The target is a probable quinone oxidoreductase, possibly one domain of it: MLKGMTVQFLVRRLFKVEPGHTVLVHAAAGGVGSILCQWANSLGATVIGTVSTKEKAAQAKDDGCHHIIIYKEEDFVTRVNEITSGTGVDVVYDSVGKDTFQGSLACLKARGYMVSFGQSSGTPDPLPLSALAVKSLFLTRPSLFHYTTTRDELLEAAGEVFANIALGVLKVRVNHTYPLSQAAQAHTDLESRKTSGSVVLIP

The starting design is a 73-residue minibinder: SVDQFLPQLMQVFMEYDDLAETLKGIQQVRKNLIKYVKDNADYFADPAQRKDAREMRRMLDKFISMLEKILAQ

Backbone model:
Amino acid sequence: MLKGMTVQFLVRRLFKVEPGHTVLVHAAAGGVGSILCQWANSLGATVIGTVSTKEKAAQAKDDGCHHIIIYKEEDFVTRVNEITSGTGVDVVYDSVGKDTFQGSLACLKARGYMVSFGQSSGTPDPLPLSALAVKSLFLTRPSLFHYTTTRDELLEAAGEVFANIALGVLKVRVNHTYPLSQAAQAHTDLESRKTSGSVVLIP
Amino acid sequence: SVDQFLPQLMQVFMEYDDLAETLKGIQQVRKNLIKYVKDNADYFADPAQRKDAREMRRMLDKFISMLEKILAQ
Repeated sequence: MLKGMTVQFLVRRLFKVEPGHTVLVHAAAGGVGSILCQWANSLGATVIGTVSTKEKAAQAKDDGCHHIIIYKEEDFVTRVNEITSGTGVDVVYDSVGKDTFQGSLACLKARGYMVSFGQSSGTPDPLPLSALAVKSLFLTRPSLFHYTTTRDELLEAAGEVFANIALGVLKVRVNHTYPLSQAAQAHTDLESRKTSGSVVLIP
Repeated sequence: SVDQFLPQLMQVFMEYDDLAETLKGIQQVRKNLIKYVKDNADYFADPAQRKDAREMRRMLDKFISMLEKILAQ
């Protein structure tokens, strides 16, 4: 549920994915990355995914990635530039952090969104504001907690996940090792404990 | 207030990736809500608070129904 609800706010609320958008998804075969690709595809976006291996590329294609970049074999900035004919992407969903952060910024259109929602490769280096000014970029480090603060937000997030599973938009997969998904889970758990500690009555 | 059950529901969604475990967790939140309403009858004599509790329960029942349907496939 956590992964599905994360994707819900990423593609429906933080940045409203629509037909004509191009999106870049790092770790496209990961727990969150798989759901991102499926959901963004269903919304009519062109989906570019990065993966580490050919085996993961096959999964990402099955999940609706239109273009797959095996980042150990090729530079993803160069490939995104080729795929987009130099225009860049509307949004980058970056769960990797340190290793991809600068490249992700370079992939964006003017006024594009850099969505840094995980850091499985470590914390990115400090960024001067001038780096955003070059293309008038948006940068956010979101938390699921801040997107599920009201009853309506929480119920909409969960309800859309269940509906998309029932419609076959989202496939339920059993994945035993996804460090990126574990990193996103750890961040959300930490923020929820800060909020839960004030009100929660757990049996 | 019934808003205290939102953190409990969120905790269920955070703890479980398995939909069957998620269903059991939502069912427990529903039980906790029913017990809370019963144990605080004076508070829920207020029509606005009673309506709020019924709406929360209805939403939990909707999620339970959706998950039961998914798991029956």

The site is a mostly helical, hydrophobic patch that includes target L154, L155, A158, F162 and I165, bordered by the charged R151 and the target's N-terminal residues. The binder meets it with helices 1, 2 and 4. Every structure and binding effect here is computed, and none is measured.

## Mutant 1

Q: Is D3F+P7F+M14L a predicted improvement over the starting design?

A: No, it's a big step backward. Of these helix 1 residues, D3 forms a salt bridge with target R151, P7 has no lasting contact, and M14 grazes target L2. Phenylalanine cannot replace that charge pairing, but the mutant has no reliable modelled pose, so the cause stays open.

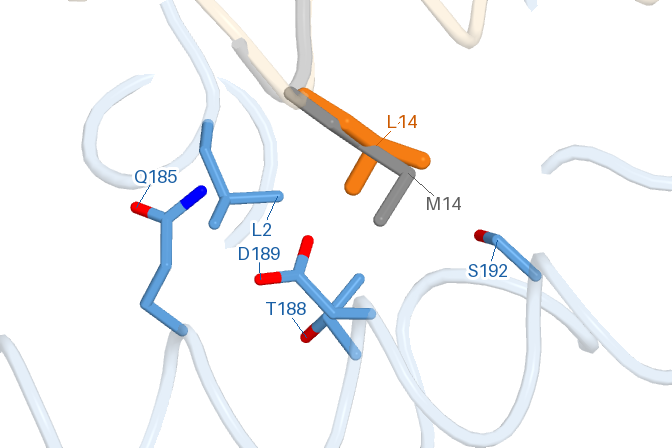
M14L on the earlier pose near target L2, Q185 and T188, with the old side chain gray, the new one orange and target residues blue. Only one of the repeated predictions is pictured each time, with dashes for its possible hydrogen bonds; the text goes by what most predictions agree on, which may be fewer bonds.

## Mutant 2

Q: Where is M14T+D17V+D52Y predicted to land relative to the running best?

A: Far below it. T14 settles against target L2, but V17 gives up the salt bridge to target K3, and Y52 only leans on target R151 where aspartate paired with its charge. The binder moves, and its D3 loses R151 too. The lost charge pairs are a plausible cause, though no swap is tested alone.

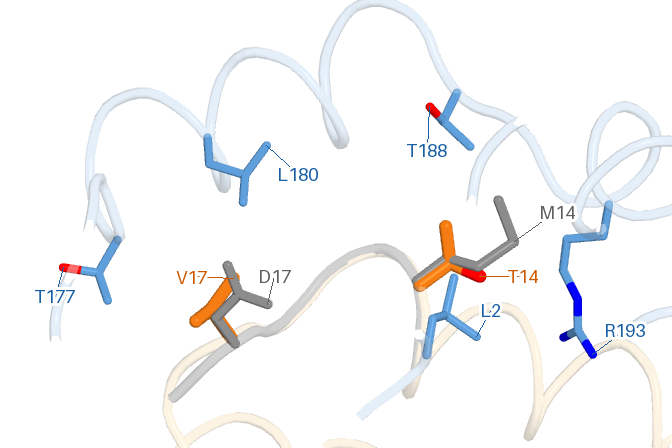
M14T and D17V with target L2, T177 and T188, the old binder overlaid on the new pose.

## Mutant 3

Q: Real talk, is I70H bad news for predicted binding?

A: Yes, it suffers. On helix 4, I70 rests against target F162, I165 and A166, while histidine keeps only I165. The binder shifts and picks up some packing through helix 2, but a polar ring seems a poor fit for this greasy spot.

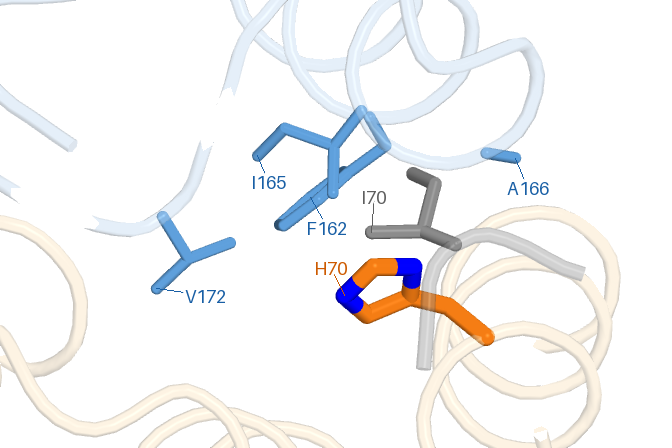
I70H with target F162, I165 and A166.

## Mutant 4

Q: In what direction, if any, would P7L+Q8I+T22Q move predicted binding?

A: Sharply downward. P7 and Q8 on helix 1 have no regular contact with the target, and T22 on helix 2 just brushes target M1 and F162. A longer polar side chain may sit badly there, but without a dependable pose for the mutant, that is a guess.

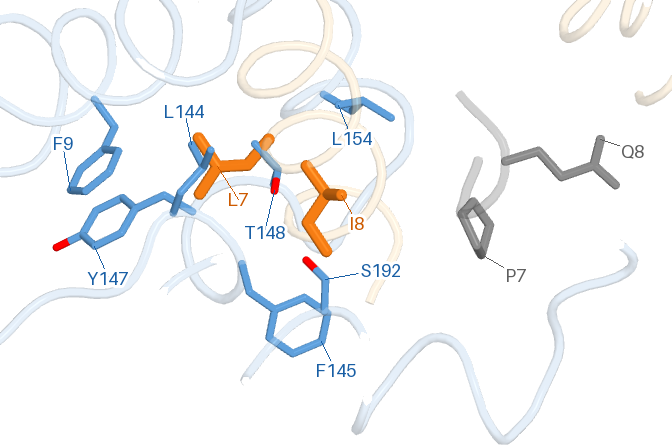
P7L and Q8I on the earlier pose, near target L144, F145 and T148.

## Mutant 5

Q: How does predicted binding shift, if at all, with L6K+E15Q?

A: It shifts upward. On helix 1, L6 lies against target R151 and L154. Lysine keeps both, reaches target T149 and T150, and hydrogen bonds to the backbone of target T148. Its long stem and polar tip seem suited to this edge of the patch. Position 15 makes no stable contact either way, so K6 is the likelier contributor, though it isn't isolated. Both swaps carry forward into the running best.

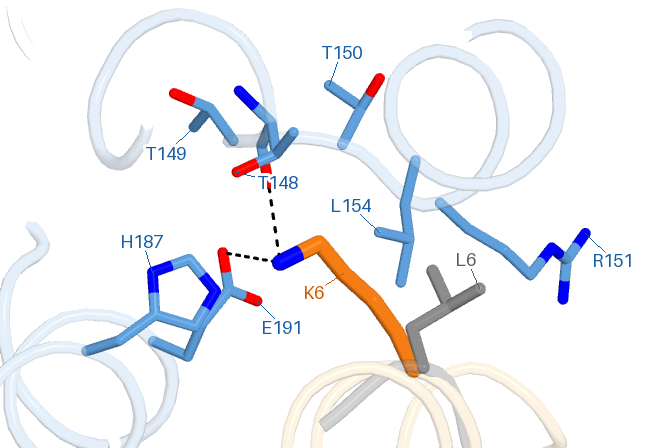
L6K with target T148, T149, R151 and L154, the old binder overlaid on the new pose.

## Mutant 6

Q: Is F13Q+Y16F a predicted improvement over the running best?

A: No, it's far worse, and no trustworthy pose emerges. F13 on helix 1 nestles among target M1, M5, L154, A158 and F162, whereas Y16 in the following loop only skims M1. Putting a polar amide into that hydrophobic cluster is the natural suspect, although Y16F may contribute.

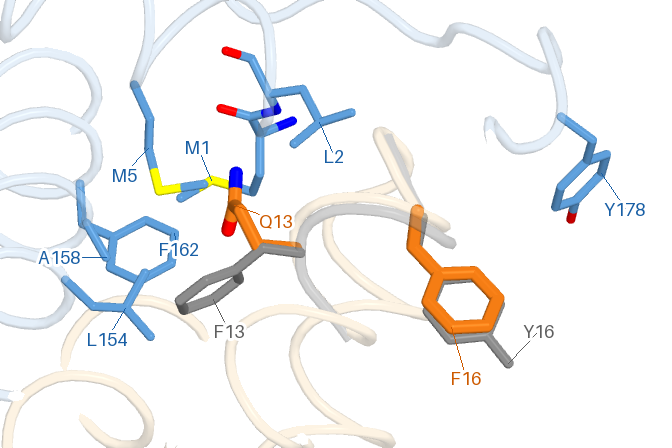
F13Q and Y16F on the earlier pose, with target M1, M5, A158 and F162.

## Mutant 7

Q: Where is Q11R predicted to land relative to the running best?

A: About on par. Neither glutamine nor arginine at this helix 1 position holds a contact with the target, so the added charge presumably has little to act on. The swap is not kept.

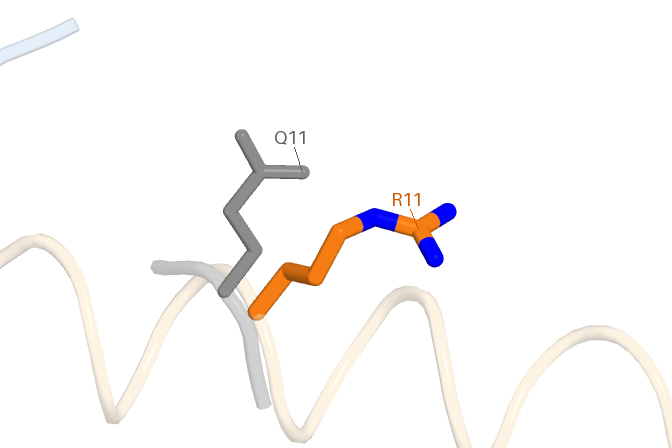
Q11R, with no target residue close enough to draw.

## Mutant 8

Q: Is L67T bad news for predicted binding?

A: Yes, it suffers badly. L67 on helix 4 presses against target F162, which the shorter, more polar threonine hardly reaches. The binder repositions, gaining contacts at target G159 and A166, while its K6 slips off target T150 and R151. Leucine's bulk may help seat the whole binder.

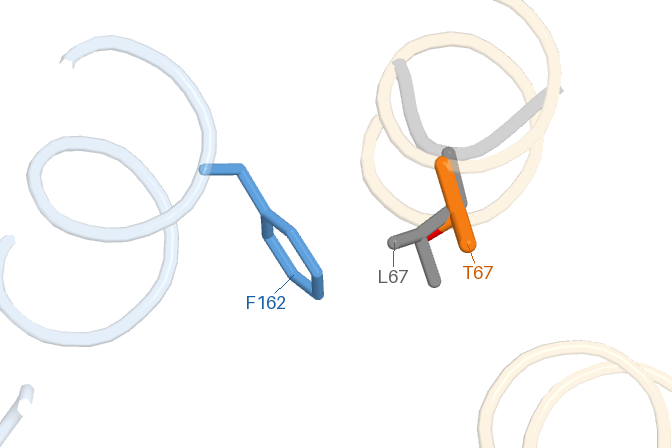
L67T beside target F162, the old binder overlaid on the new pose.

## Mutant 9

Q: Which way, if any, would K6F move predicted binding?

A: Downward. Phenylalanine cannot make lysine's hydrogen bond to the backbone of target T148, and it retains only the packing on target R151. The pose changes, and binder M56 loses R151. This supports the idea that a flexible side chain with a polar tip suits position 6.

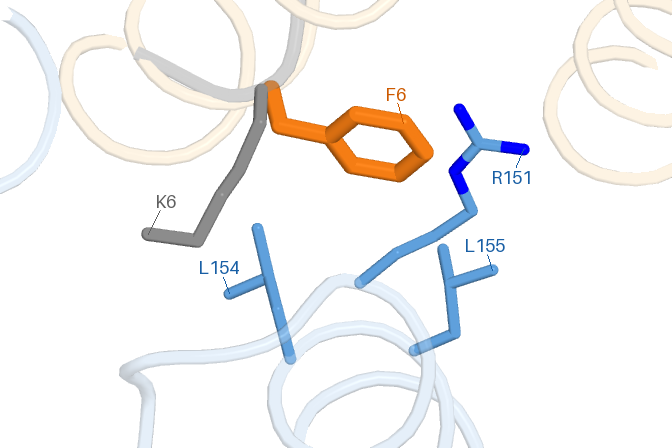
K6F with target R151, L154 and L155, the old binder overlaid on the new pose.

## Mutant 10

Q: How does predicted binding shift, if at all, with Q73I?

A: It hardly shifts. The binder's C-terminal glutamine only grazes target A166, and isoleucine finds no lasting partner. There seems little to gain or lose here, and Q73 stays.

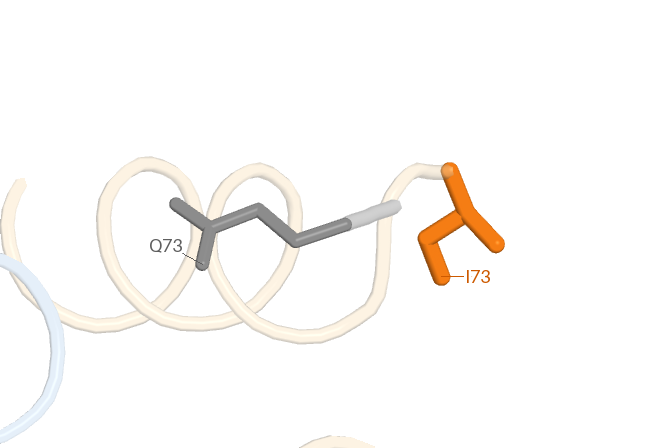
Q73I, with the old binder overlaid on the new pose and no target residue close enough to draw.

## Mutant 11

Q: Is I26L a predicted improvement over the running best?

A: No, it's a step backward. Both isomers pack against target F162 from helix 2, and the only contact lost is elsewhere, between binder K6 and target L154. Side-chain shape may matter, but the contacts don't clearly explain the drop.

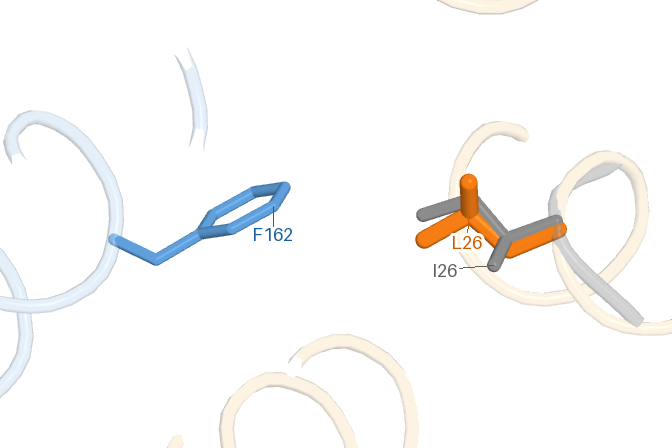
I26L beside target F162, the old binder overlaid on the new pose.

## Mutant 12

Q: Where is D17G predicted to land relative to the running best?

A: Far below it. In the running best, D17 hydrogen bonds to the backbone of target M1 from the loop after helix 1. Glycine loses that bond and only brushes target V172. The binder shifts, and despite new helix 4 bonds to target R151, its K6 loses much of its packing. Glycine may both remove an anchor and loosen the loop.

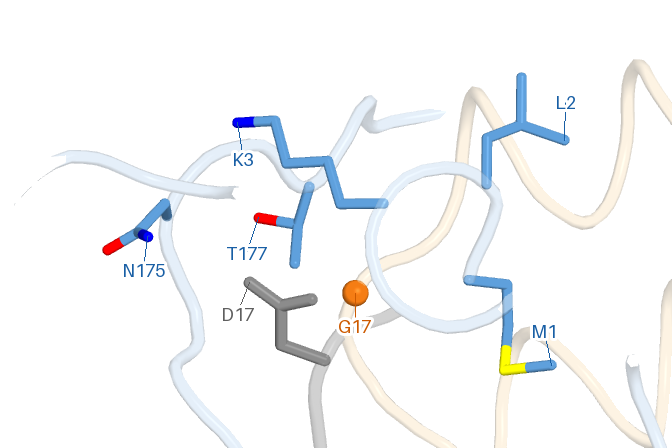
D17G with target M1, L2 and K3.

## Mutant 13

Q: Is Q11R+T22V+F63M bad news for predicted binding?

A: No, good news: it rises. V22 packs against target M1 and F162, which threonine only brushed, plausibly because a methyl suits them better than a hydroxyl. On helix 4, M63 keeps target L155 and F162 and trades A158 and G159 for L154. R11 still has no stable contact.

The pose adjusts. Binder F13 gains a backbone hydrogen bond to target M1 and packing on L2, and binder E55 pairs with target R151 as binder D3 lets go. Binder K6 loses target T149 and T150. Q11R was neutral alone, which points to the other swaps without separating them. All three carry forward.

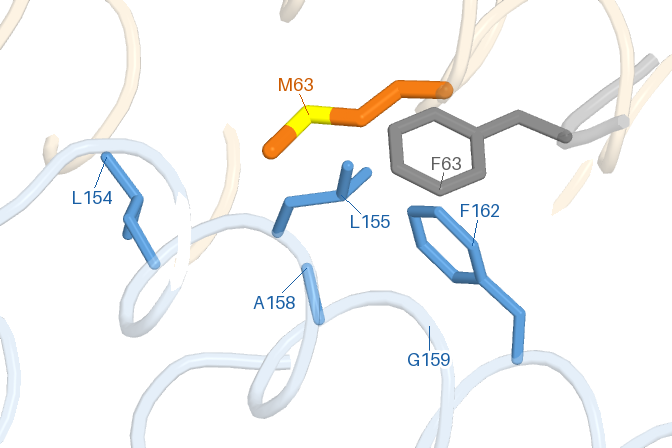
F63M with target L154, L155, A158 and F162.

## Mutant 14

Q: In what direction, if any, would K6G+E55D move predicted binding?

A: Steeply downward. G6 loses the hydrogen bond to target T148 and scarcely reaches target L154. D55 keeps its charge but loses the salt bridge to target R151, probably because it is shorter. As the binder moves, its F13 also loses its backbone bond to target M1. Either swap could be responsible.

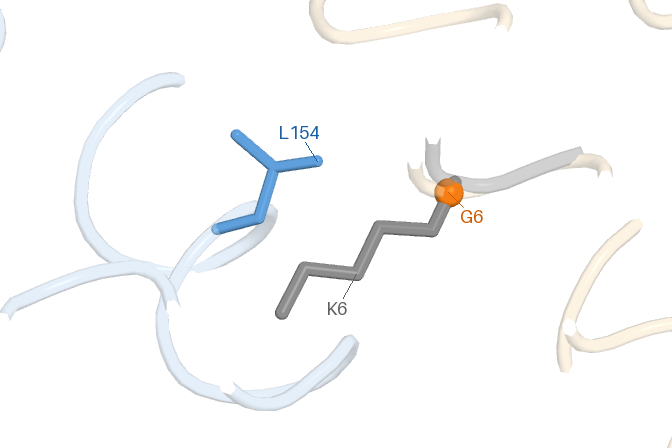
K6G near target L154, the old binder overlaid on the new pose.

## Mutant 15

Q: How does predicted binding shift, if at all, with F13I+D52Y?

A: It falls a long way, leaving no credible pose. Isoleucine is hydrophobic but may not fill the space F13 occupies among target M1, L2, M5, A158 and F162. Tyrosine cannot reproduce D52's salt bridge with target R151. Both positions have featured in earlier large drops, but neither has been changed alone.

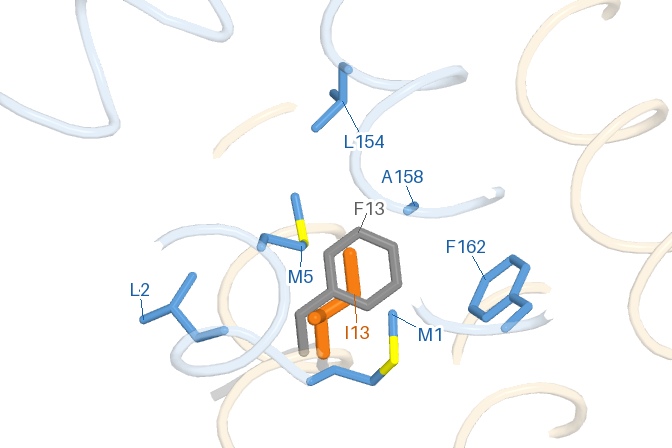
F13I on the earlier pose, with target M1, L2, M5 and F162.

## Mutant 16

Q: Is M14E a predicted improvement over the running best?

A: Yes, an improvement. Methionine and glutamate both pack against target L2 from helix 1, and no new salt bridge or hydrogen bond appears. The gain belongs to this swap, but the contacts don't explain it. E14 joins the running best.

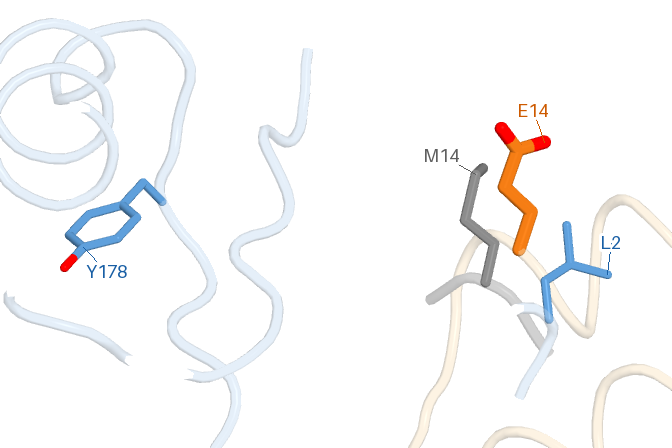
M14E with target L2 and Y178.

## Mutant 17

Q: Where is M63W predicted to land relative to the running best?

A: Below it. Tryptophan loses target L154 and covers L155, A158, G159 and F162, as the original phenylalanine did. The binder shifts and regains some older contacts through its D3 and K6, but its F13 loses the backbone bonds to target M1 and L2. The large ring may push the binder out of the seating that methionine allows.

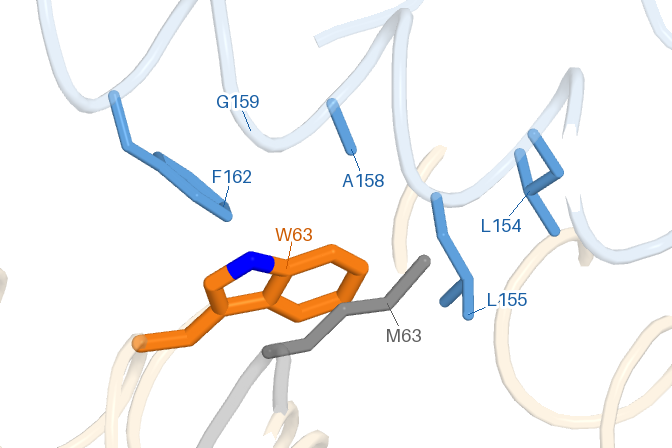
M63W with target L154, L155, G159 and F162.

## Mutant 18

Q: Is K6Q+V22I bad news for predicted binding?

A: Yes, it suffers. Q6 keeps lysine's hydrogen bond to target T148 and its packing on L154, while I22 touches target M1 as well as F162. However, the pose moves, binder F13 and Y16 lose their backbone bonds to target M1, and binder M66 leaves target F162. The larger residue at 22 may crowd M1, though the loss of lysine's charge could also matter.

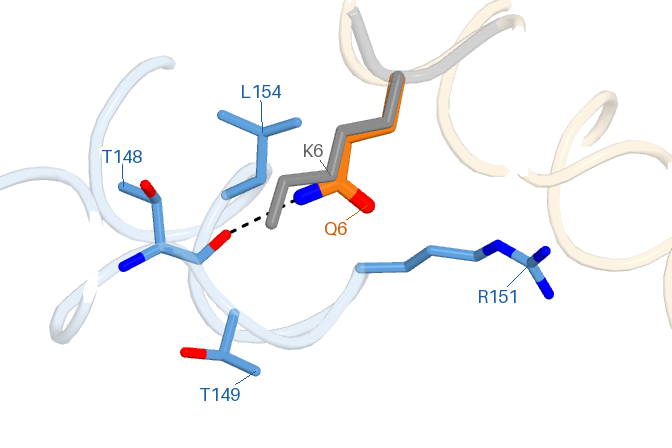
K6Q with target T148, T149, R151 and L154, the old binder overlaid on the new pose.

## What this target wants

The best design overall is mutant 16, which carries L6K+Q11R+M14E+E15Q+T22V+F63M. It has a confidently modelled interface and is predicted to bind far better than the start.

Its sequence is: SVDQFKPQLMRVFEQYDDLAEVLKGIQQVRKNLIKYVKDNADYFADPAQRKDAREMRRMLDKMISMLEKILAQ

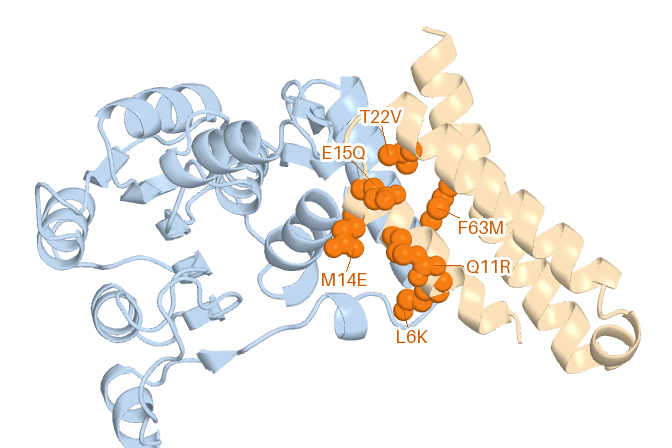
The final complex, with the target pale blue, the binder pale orange and the changed side chains as orange spheres.

The predictions favor a snug hydrophobic core around target F162, built from binder F13, L19, V22, M63, M66, L67 and I70, with binder M10 against target L2, M5 and L144. Fit appears to matter as much as greasiness: methionine beats tryptophan at 63, and isoleucine beats leucine at 26.

Around that core, they favor polar anchors. Binder K6 reaches the backbone of target T148, and the acidic D52 and E55 pair with target R151. Binder D17 and the backbones of F13 and Y16 hold the target's N-terminus. Glutamate is preferred to methionine at 14 for reasons that remain unclear, while the swaps tested alone at 11 and 73 make little difference.

The predictions argue against polar replacements at 67 and 70, bulky rings at 6 and 63, and glycine at 17. With less certainty, since these swaps came in groups, they also argue against replacing F13 or removing or shortening the acids that face target R151.